# Substitutions in a minibinder against a MarR family regulator

The target, a bacterial MarR family transcriptional regulator: MPPASPFRPRRPLARGEHFDPHVAGIDYGALDSLVGYAIRRAQILIYEDFLAALEPWDITPQRFSALTLIAANTGLKLTDLARILGIARSGAVQLVDQLAAMGYVTRQEAVADKRAYSLALTPAGRRAHAEITQAVRAHDQRISAGLDKAEREQLMALLGRLG

The starting minibinder, 64 residues long: MFRFLAVFEGMTADEGRAKTDELFAEFDKIEDEEERNRLKDDANDSLFFAFGPGGPAARLRRRR

Structure prediction before any mutation:
């Protein structure tokens, strides 16, 4: 059963409860004009909000990515998951083992190769993933609440043009 | 979380994955299963944050 709500507000804006990547009263000099620093600052705040919002399910960005990829890609193999996430094969084994221990993922033997397991969500995993996705969408809306629809679209386009 | 991020500083993604294997081998010596899994999960999360899709190092060209 999920928590009473996908998000339990605390005073996340209270000073001293969270790392503030831009401390008031400090002259950051050239750092304030660098796109990379602005992105780093935003990333810190966004990741902190994600972890807090998803704590009731013990879901990290990596675990959410894994569940989503497994849900969307029938027959996804462990080696594919490792490659897509950019982690070591041993790390993918650990990730899948933990998701299986949580009851969300199962290994299925590949029809043609007994040593090549494919991954699937369990029925509990599909239900949890739907609830977790709702919480992630609420998180995304919260961290972007200062942007209207056109600004969100522009931000996505501009970020895509970097590098 | 991300307690191993400093370990990956200055590495390519391939080097980071190899380092994770080394860390996992050391963690496998830990008898307490819960502590072992916590450390493995932390290292995995650190690697993913550093080199995974959308991470700060995701755009870095491989050195090998």
């Amino acid at each position: 059963m999920p928590p009473a709500s996908p998000f339990r507000p605390r005073r996340p804006l209270a000073r001293g409860e969270h790392f503030d990547p831009h401390v008031a009263g400090i002259d950051y000099g050239a750092l304030d004009s660098l796109v990379g620093y602005a992105i780093r600052r935003a990333q810190i705040l966004i990741y902190e909000d994600f972890l807090a919002a998803l704590e009731p399910w013990d879901i990290t960005p990596q675990r959410f990515s894994a569940l989503t990829l497994i849900a969307a890609n029938t027959g996804l193999k462990l080696t594919d998951l490792a490659r897509i996430l950019g982690i070591a094969r041993s790390g993918a084994v650990q990730l899948v083992d933990q998701l299986a221990a949580m009851g969300y993922v199962t290994r299925q033997e590949a029809v043609a190769d007994k040593r090549a397991y494919s991954l699937a969500l369990t029925p509990a995993g599909r239900r949890a993933h739907a609830e977790i996705t709702q919480a992630v969408r609420a998180h995304d809306q919260r961290i972007s609440a200062g942007l209207d629809k056109a600004e969100r679209e522009q931000l996505m386009a501009l970020l895509g043009r970097l590098g | 979380m991300f307690r191993f991020l400093a370990v990956f500083e200055g590495m390519t993604a391939d080097e980071g994955r190899a380092k994770t294997d080394e860390l996992f081998a050391e963690f496998d010596k830990i008898e307490d299963e819960e502590e072992r899994n916590r450390l493995k999960d932390d290292a995995n999360d650190s690697l993913f944050f550093a080199f995974g899709p959308g991470g700060p190092a995701a755009r870095l060209r491989r050195r090998r």

The site was mostly helical. The binder's first helix lay against target residues from Gly86 to Gln94. Its second helix ran from the target's polar Gln94, Gln98 and Arg63 to a more hydrophobic patch around Pro61, Leu85, Ile87 and Tyr47. Every structure and binding effect described here was computed, not measured.

## Step 1: F49Y

The binder's Phe49, in the second helix, rested against target Gln43 and Tyr47. With tyrosine there, the model found binding about as likely as before. Tyr49 added contact with target Arg40 and a backbone hydrogen bond to Gln43, but binder Met1 left target Leu51, perhaps offsetting the gain. The substitution was not kept.

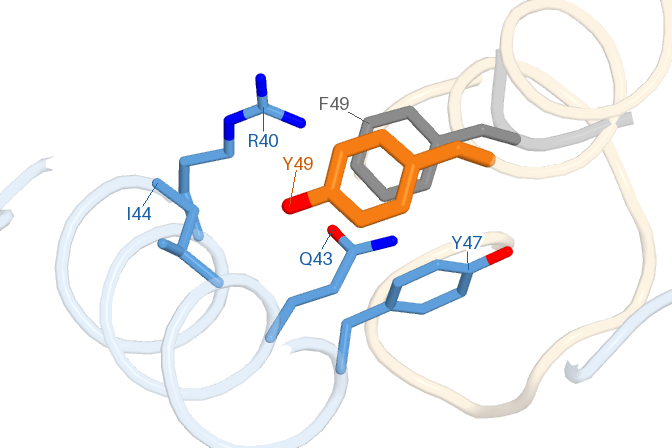
F49Y, with the old side chain in gray, the new one in orange, and target Arg40, Gln43, Ile44 and Tyr47 in blue. Each close-up shows one of several predicted models, with close polar atoms joined by dashes; the text goes by what most predictions agree on, which may be fewer bonds.

## Step 2: F48W and F49Y

The same tyrosine was paired with tryptophan in place of binder Phe48, which sat among target Pro61, Gln62, Leu85 and Ile87. The predicted chance of binding hardly moved, and neither was retained. In a shifted pose, Trp48 kept those neighbors while Tyr49 touched only target Tyr47. The patch apparently had room for a larger ring.

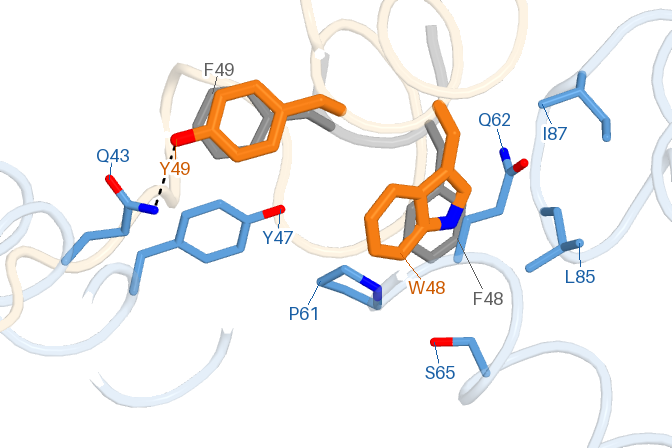
F48W and F49Y beside target Tyr47, Pro61, Gln62, Leu85 and Ile87.

## Step 3: F24M

Phe24, in the binder's first helix, covered target Ser90, Gly91 and Gln94. Methionine made the design less likely to bind, by the model, and was dropped. No reliable pose emerged, but a flat ring may fit the surface exposed by a glycine better than a flexible chain does.

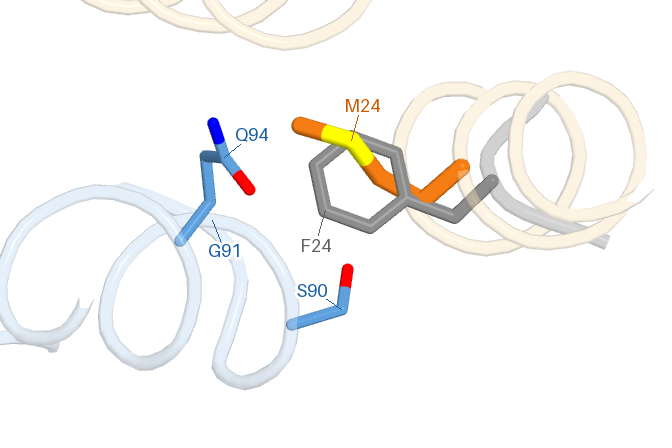
F24M beside target Ser90, Gly91 and Gln94.

## Step 4: F48W and G55D

Tryptophan again replaced Phe48 on the hydrophobic patch, now with aspartate at binder Gly55, a loop residue that grazed target Gln43. The model saw little difference, so the starting design stayed. Trp48 additionally reached target Tyr47, Asp55 found no lasting partner, and binder Pro53 lost target Leu85.

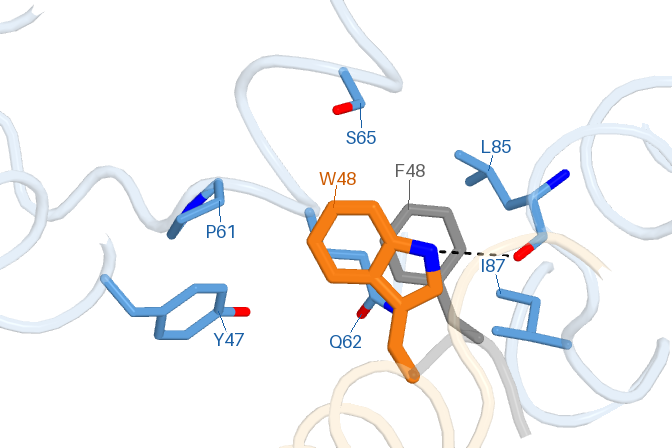
F48W among target Tyr47, Pro61, Gln62, Leu85 and Ile87.

## Step 5: D21Y and D45S

Binder Asp21, in the first helix, hydrogen-bonded to target Ser90, while Asp45, in the second, leaned on target Thr60. Binding became less likely in the model, and the pair was discarded. The binder could not be placed with confidence, and losing either contact might have been responsible.

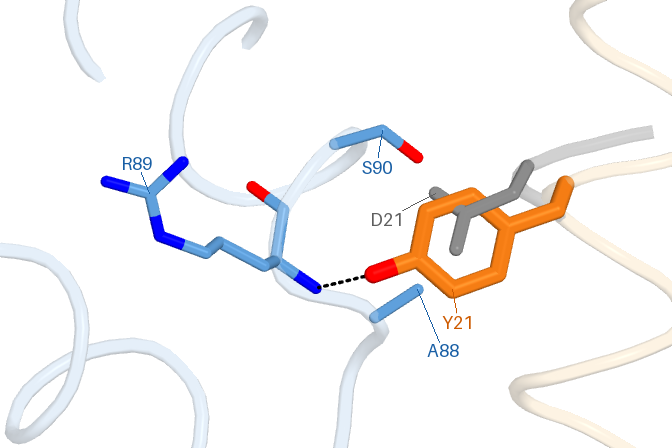
D21Y beside target Ala88, Arg89 and Ser90.

## Step 6: K40S and D45H

On the binder's second helix, Lys40 lay against target Gln94 and Asp45 against Thr60. This variant was predicted less likely to bind and was set aside. Its pose was uncertain; serine may have been too short to reach, or histidine a poor substitute for an acid near target Arg63.

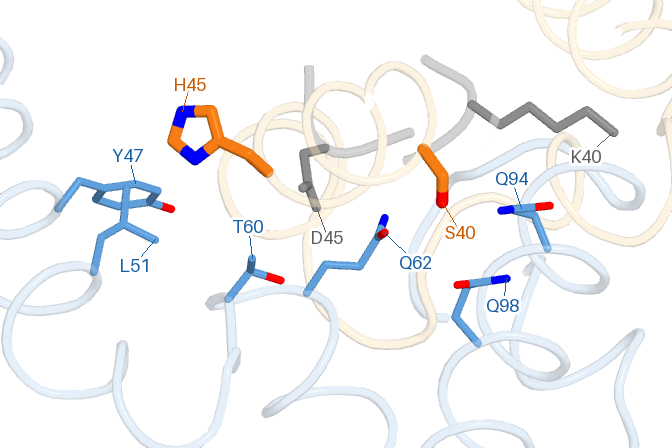
K40S and D45H laid onto the earlier design's pose, with target Thr60, Gln62, Gln94 and Gln98.

## Step 7: D21E and F48Y

These substitutions lengthened binder Asp21, the partner of target Ser90, and added a hydroxyl to Phe48 on the hydrophobic patch. The modelled likelihood of binding stayed about level, and neither was kept. Tyr48 gained a hydrogen bond to target Ser65, while Glu21 gave up Ser90 and touched Ala88, possibly an even trade.

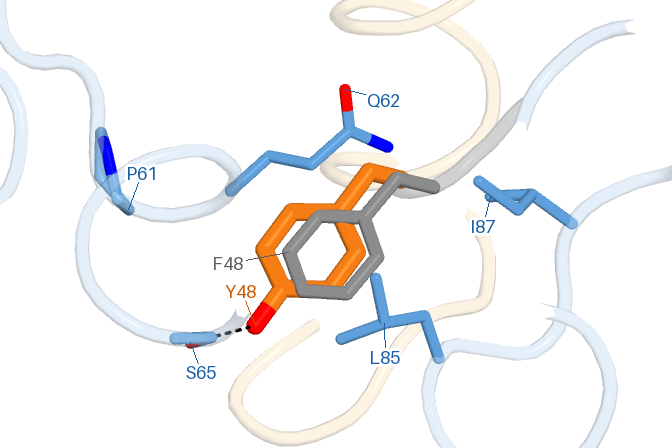
F48Y among target Pro61, Gln62, Ser65, Leu85 and Ile87.

## Step 8: D41L and F49M

Binder Asp41, in the second helix, formed a salt bridge with target Arg63 and a hydrogen bond with Gln94; Phe49 met target Gln43 and Tyr47. The model judged the variant less likely to bind, and it was dropped. There was no dependable pose. Leucine can make neither polar interaction, though losing the ring at 49 may also have mattered.

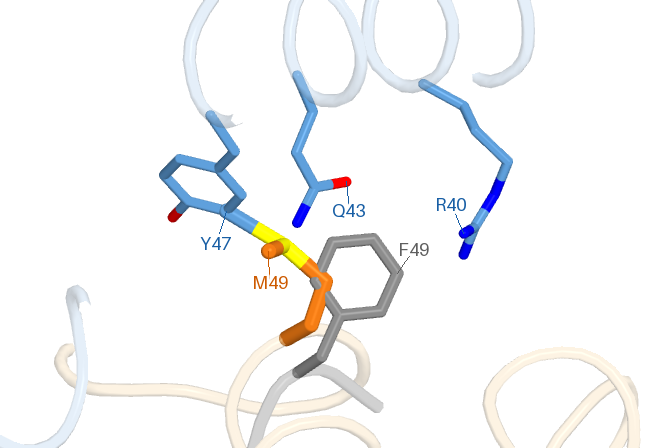
F49M beside target Arg40, Gln43 and Tyr47.

## Step 9: R17F and F24M

Arg17, in the binder's first helix, hydrogen-bonded to the backbone of target Gly86 and lay along Ile87 and Ala88. Replacing it together with Phe24, the cover over target Gly91, lowered the predicted chance of binding. The pose was unresolved and the pair rejected. Since F24M had hurt on its own, the effect of R17F remained unclear.

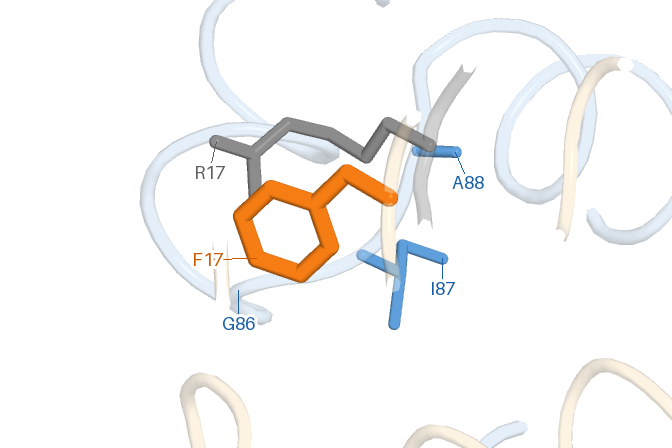
R17F beside target Gly86, Ile87 and Ala88.

## Step 10: A6S and P56H

Binder Ala6, in a loop, had no stable target contact, and Pro56, in the third helix, only brushed target Gln43. By the model, binding was about equally likely afterward. Neither new residue held on to the target, which probably explains the indifference. The starting sequence remained the best design so far.

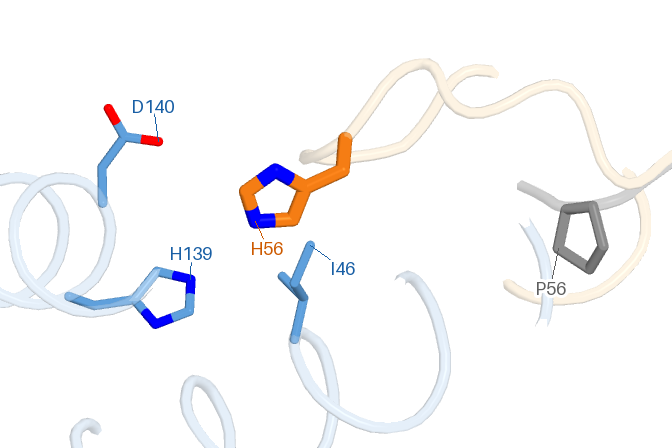
P56H, with the old binder laid onto the new pose, near target Ile46, His139 and Asp140.

## Step 11: L47F and F48W

Binder Leu47 touched target Ile87, next to Phe48 on the hydrophobic patch. Enlarging both made the design more likely to bind, by the model, and both were carried forward. Phe47 stayed on Ile87, and Trp48 lay against target Tyr47, Pro61 and Gln62. Binder Thr20 gained target Ala88, while Asp45 and Pro53 lost their contacts with target Thr60 and Leu85. F48W had made little difference in other pairs, so Phe47, or the two rings together, may have filled the patch better.

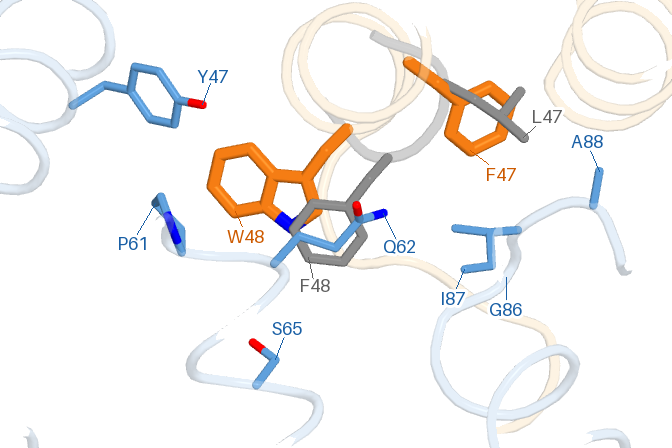
L47F and F48W among target Tyr47, Pro61, Gln62 and Ile87.

## Step 12: D21Y, F24H and D42Y

Binder Asp21 hydrogen-bonded to target Ser90, Phe24 covered Ser90, Gly91 and Gln94, and Asp42, in the second helix, had no regular partner. Against the best design so far, the triple variant was far less likely to bind in the model, and it was discarded. No trustworthy pose was found. Disrupting the first helix's fit around Ser90 is a plausible cause, consistent with steps 3 and 5.

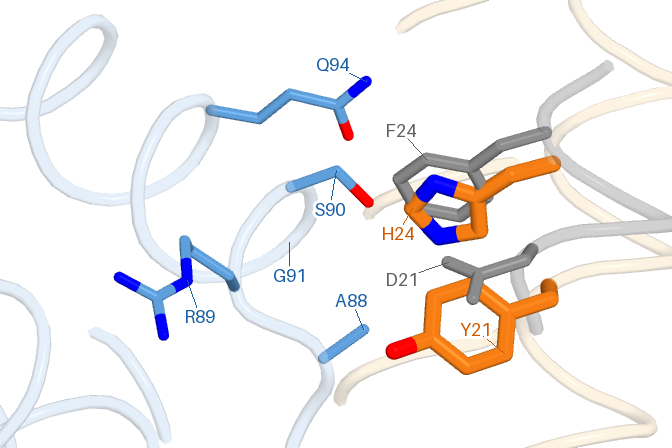
D21Y and F24H beside target Ala88, Ser90, Gly91 and Gln94.

## Step 13: D41Y and P56K

Binder Asp41 engaged target Arg63, Gln94 and now Gln98, whereas Pro56 made no persistent contact. The predicted likelihood of binding fell sharply, and neither substitution survived. The binder had no well-defined placement; tyrosine may have crowded this polar cluster, although an effect of Lys56 could not be excluded.

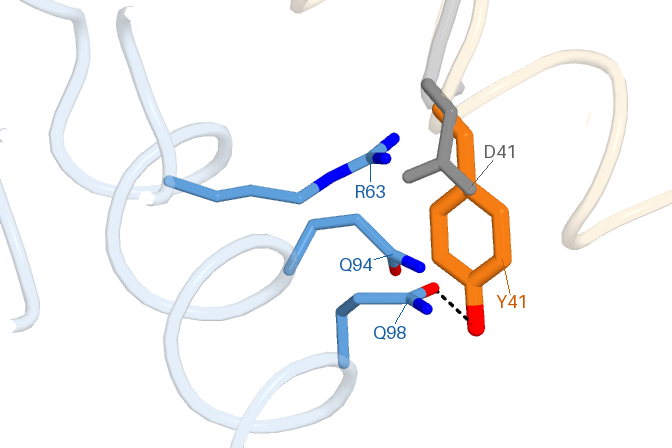
D41Y beside target Arg63, Gln94 and Gln98.

## Step 14: D41N and F49Y

Here binder Asp41, in that same cluster, became its neutral amide, and Phe49, now against target Arg40 and Tyr47, became tyrosine. The model rated binding more likely, making this the best design so far. The pose shifted: Asn41 hydrogen-bonded to target Gln94 and Gln98, binder Asp45 took over the salt bridge to Arg63, and Tyr49 hydrogen-bonded to Arg40. This reshuffling may have satisfied the polar groups better. F49Y alone had changed little in the starting design, but neither substitution was isolated here.

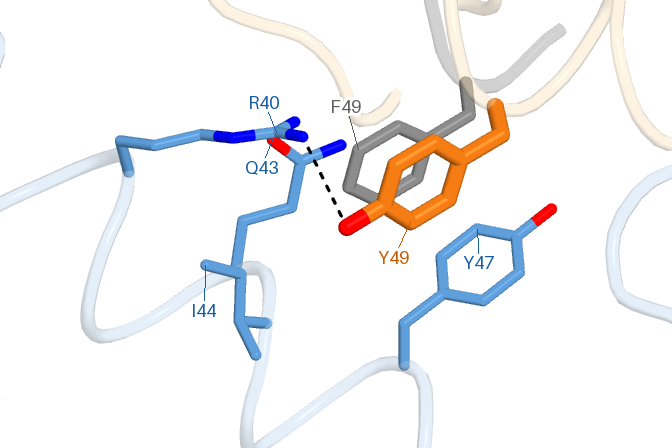
F49Y beside target Arg40, Gln43, Ile44 and Tyr47.

## Step 15: D45E

Binder Asp45 now hydrogen-bonded to target Thr60 as well as pairing with Arg63. Glutamate raised the computed likelihood of binding and was kept. Glu45 held the same partners as the pose shifted again, so the contacts alone did not explain the gain. Its extra methylene may have allowed a more relaxed geometry.

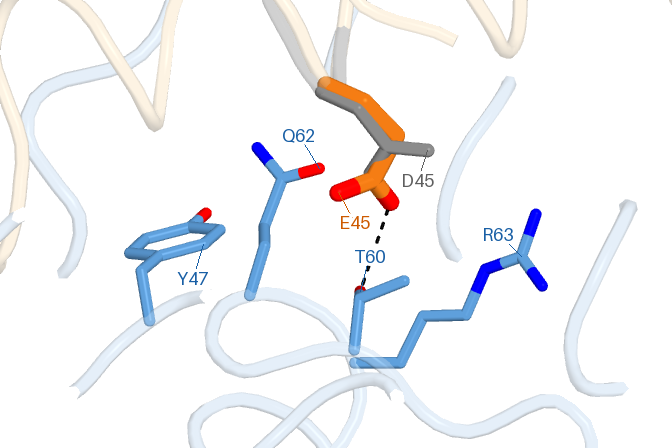
D45E among target Tyr47, Thr60, Gln62 and Arg63.

## Step 16: R3E, A50K and G55D

Binder Arg3, in a loop, and Ala50, in the second helix, had no consistent target contact, and Gly55 only skimmed target Gly86. With all three replaced, the design was more likely to bind, by the model, and they were retained. None of the new side chains engaged the target steadily, and binder Met1 lost a contact with target Thr60, leaving the gain unexplained.

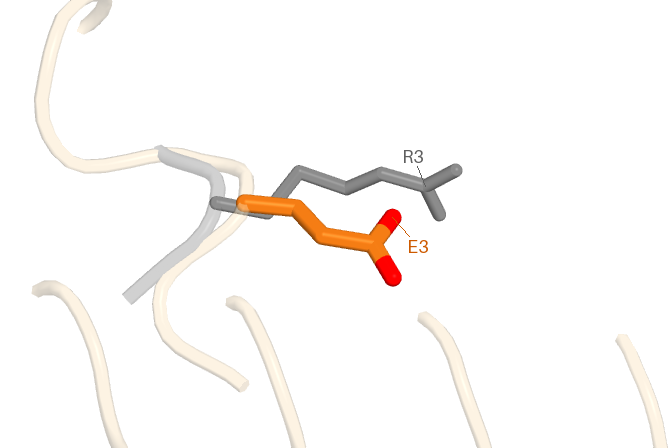
R3E, with no target residue close enough to be drawn.

## The final design

The best design overall carried R3E, D41N, D45E, L47F, F48W, Y at position 49 (F49Y), A50K and G55D: MFEFLAVFEGMTADEGRAKTDELFAEFDKIEDEEERNRLKNDANESFWYKFGPGDPAARLRRRR

By the model, it was far more likely to bind than the starting design, and its interface was predicted with confidence.

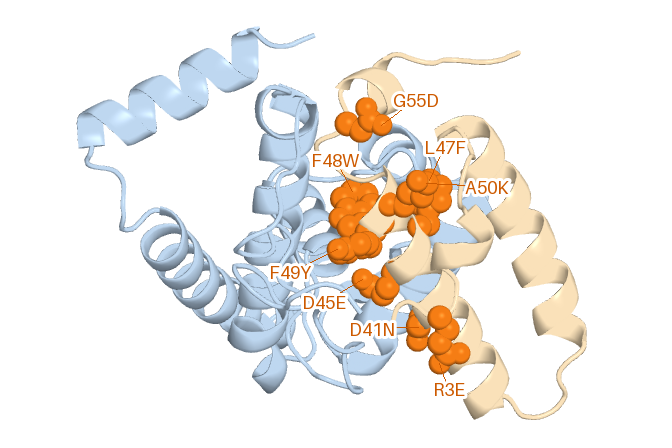
The final complex, with the target in pale blue, the binder in pale orange, and side chains that differ from the start as orange spheres.

## What this target wants from a binder

The predictions favored a row of aromatic residues on the binder's second helix: Phe47 on target Ile87, Trp48 among target Tyr47, Pro61, Gln62, Leu85 and Ile87, and Tyr49 against target Arg40 and Tyr47. Beside them, they favored a compact polar residue at 41, with asparagine bonding to target Gln94 and Gln98, and an acid at 45 for target Thr60 and Arg63. Glutamate there was the only gain traced to a single substitution.

On the binder's first helix, the predictions favored keeping Phe24 over target Gly91 and an acid at 21 near Ser90. Binder Arg17, Asn37, Lys40 and Asn44 also stayed in the interface, though their individual contributions were not tested.

The changes to avoid, by the model, were methionine at 24 and, less certainly because they came in combinations, histidine at 24, tyrosine at 21, leucine or tyrosine at 41, and serine or histidine at 45.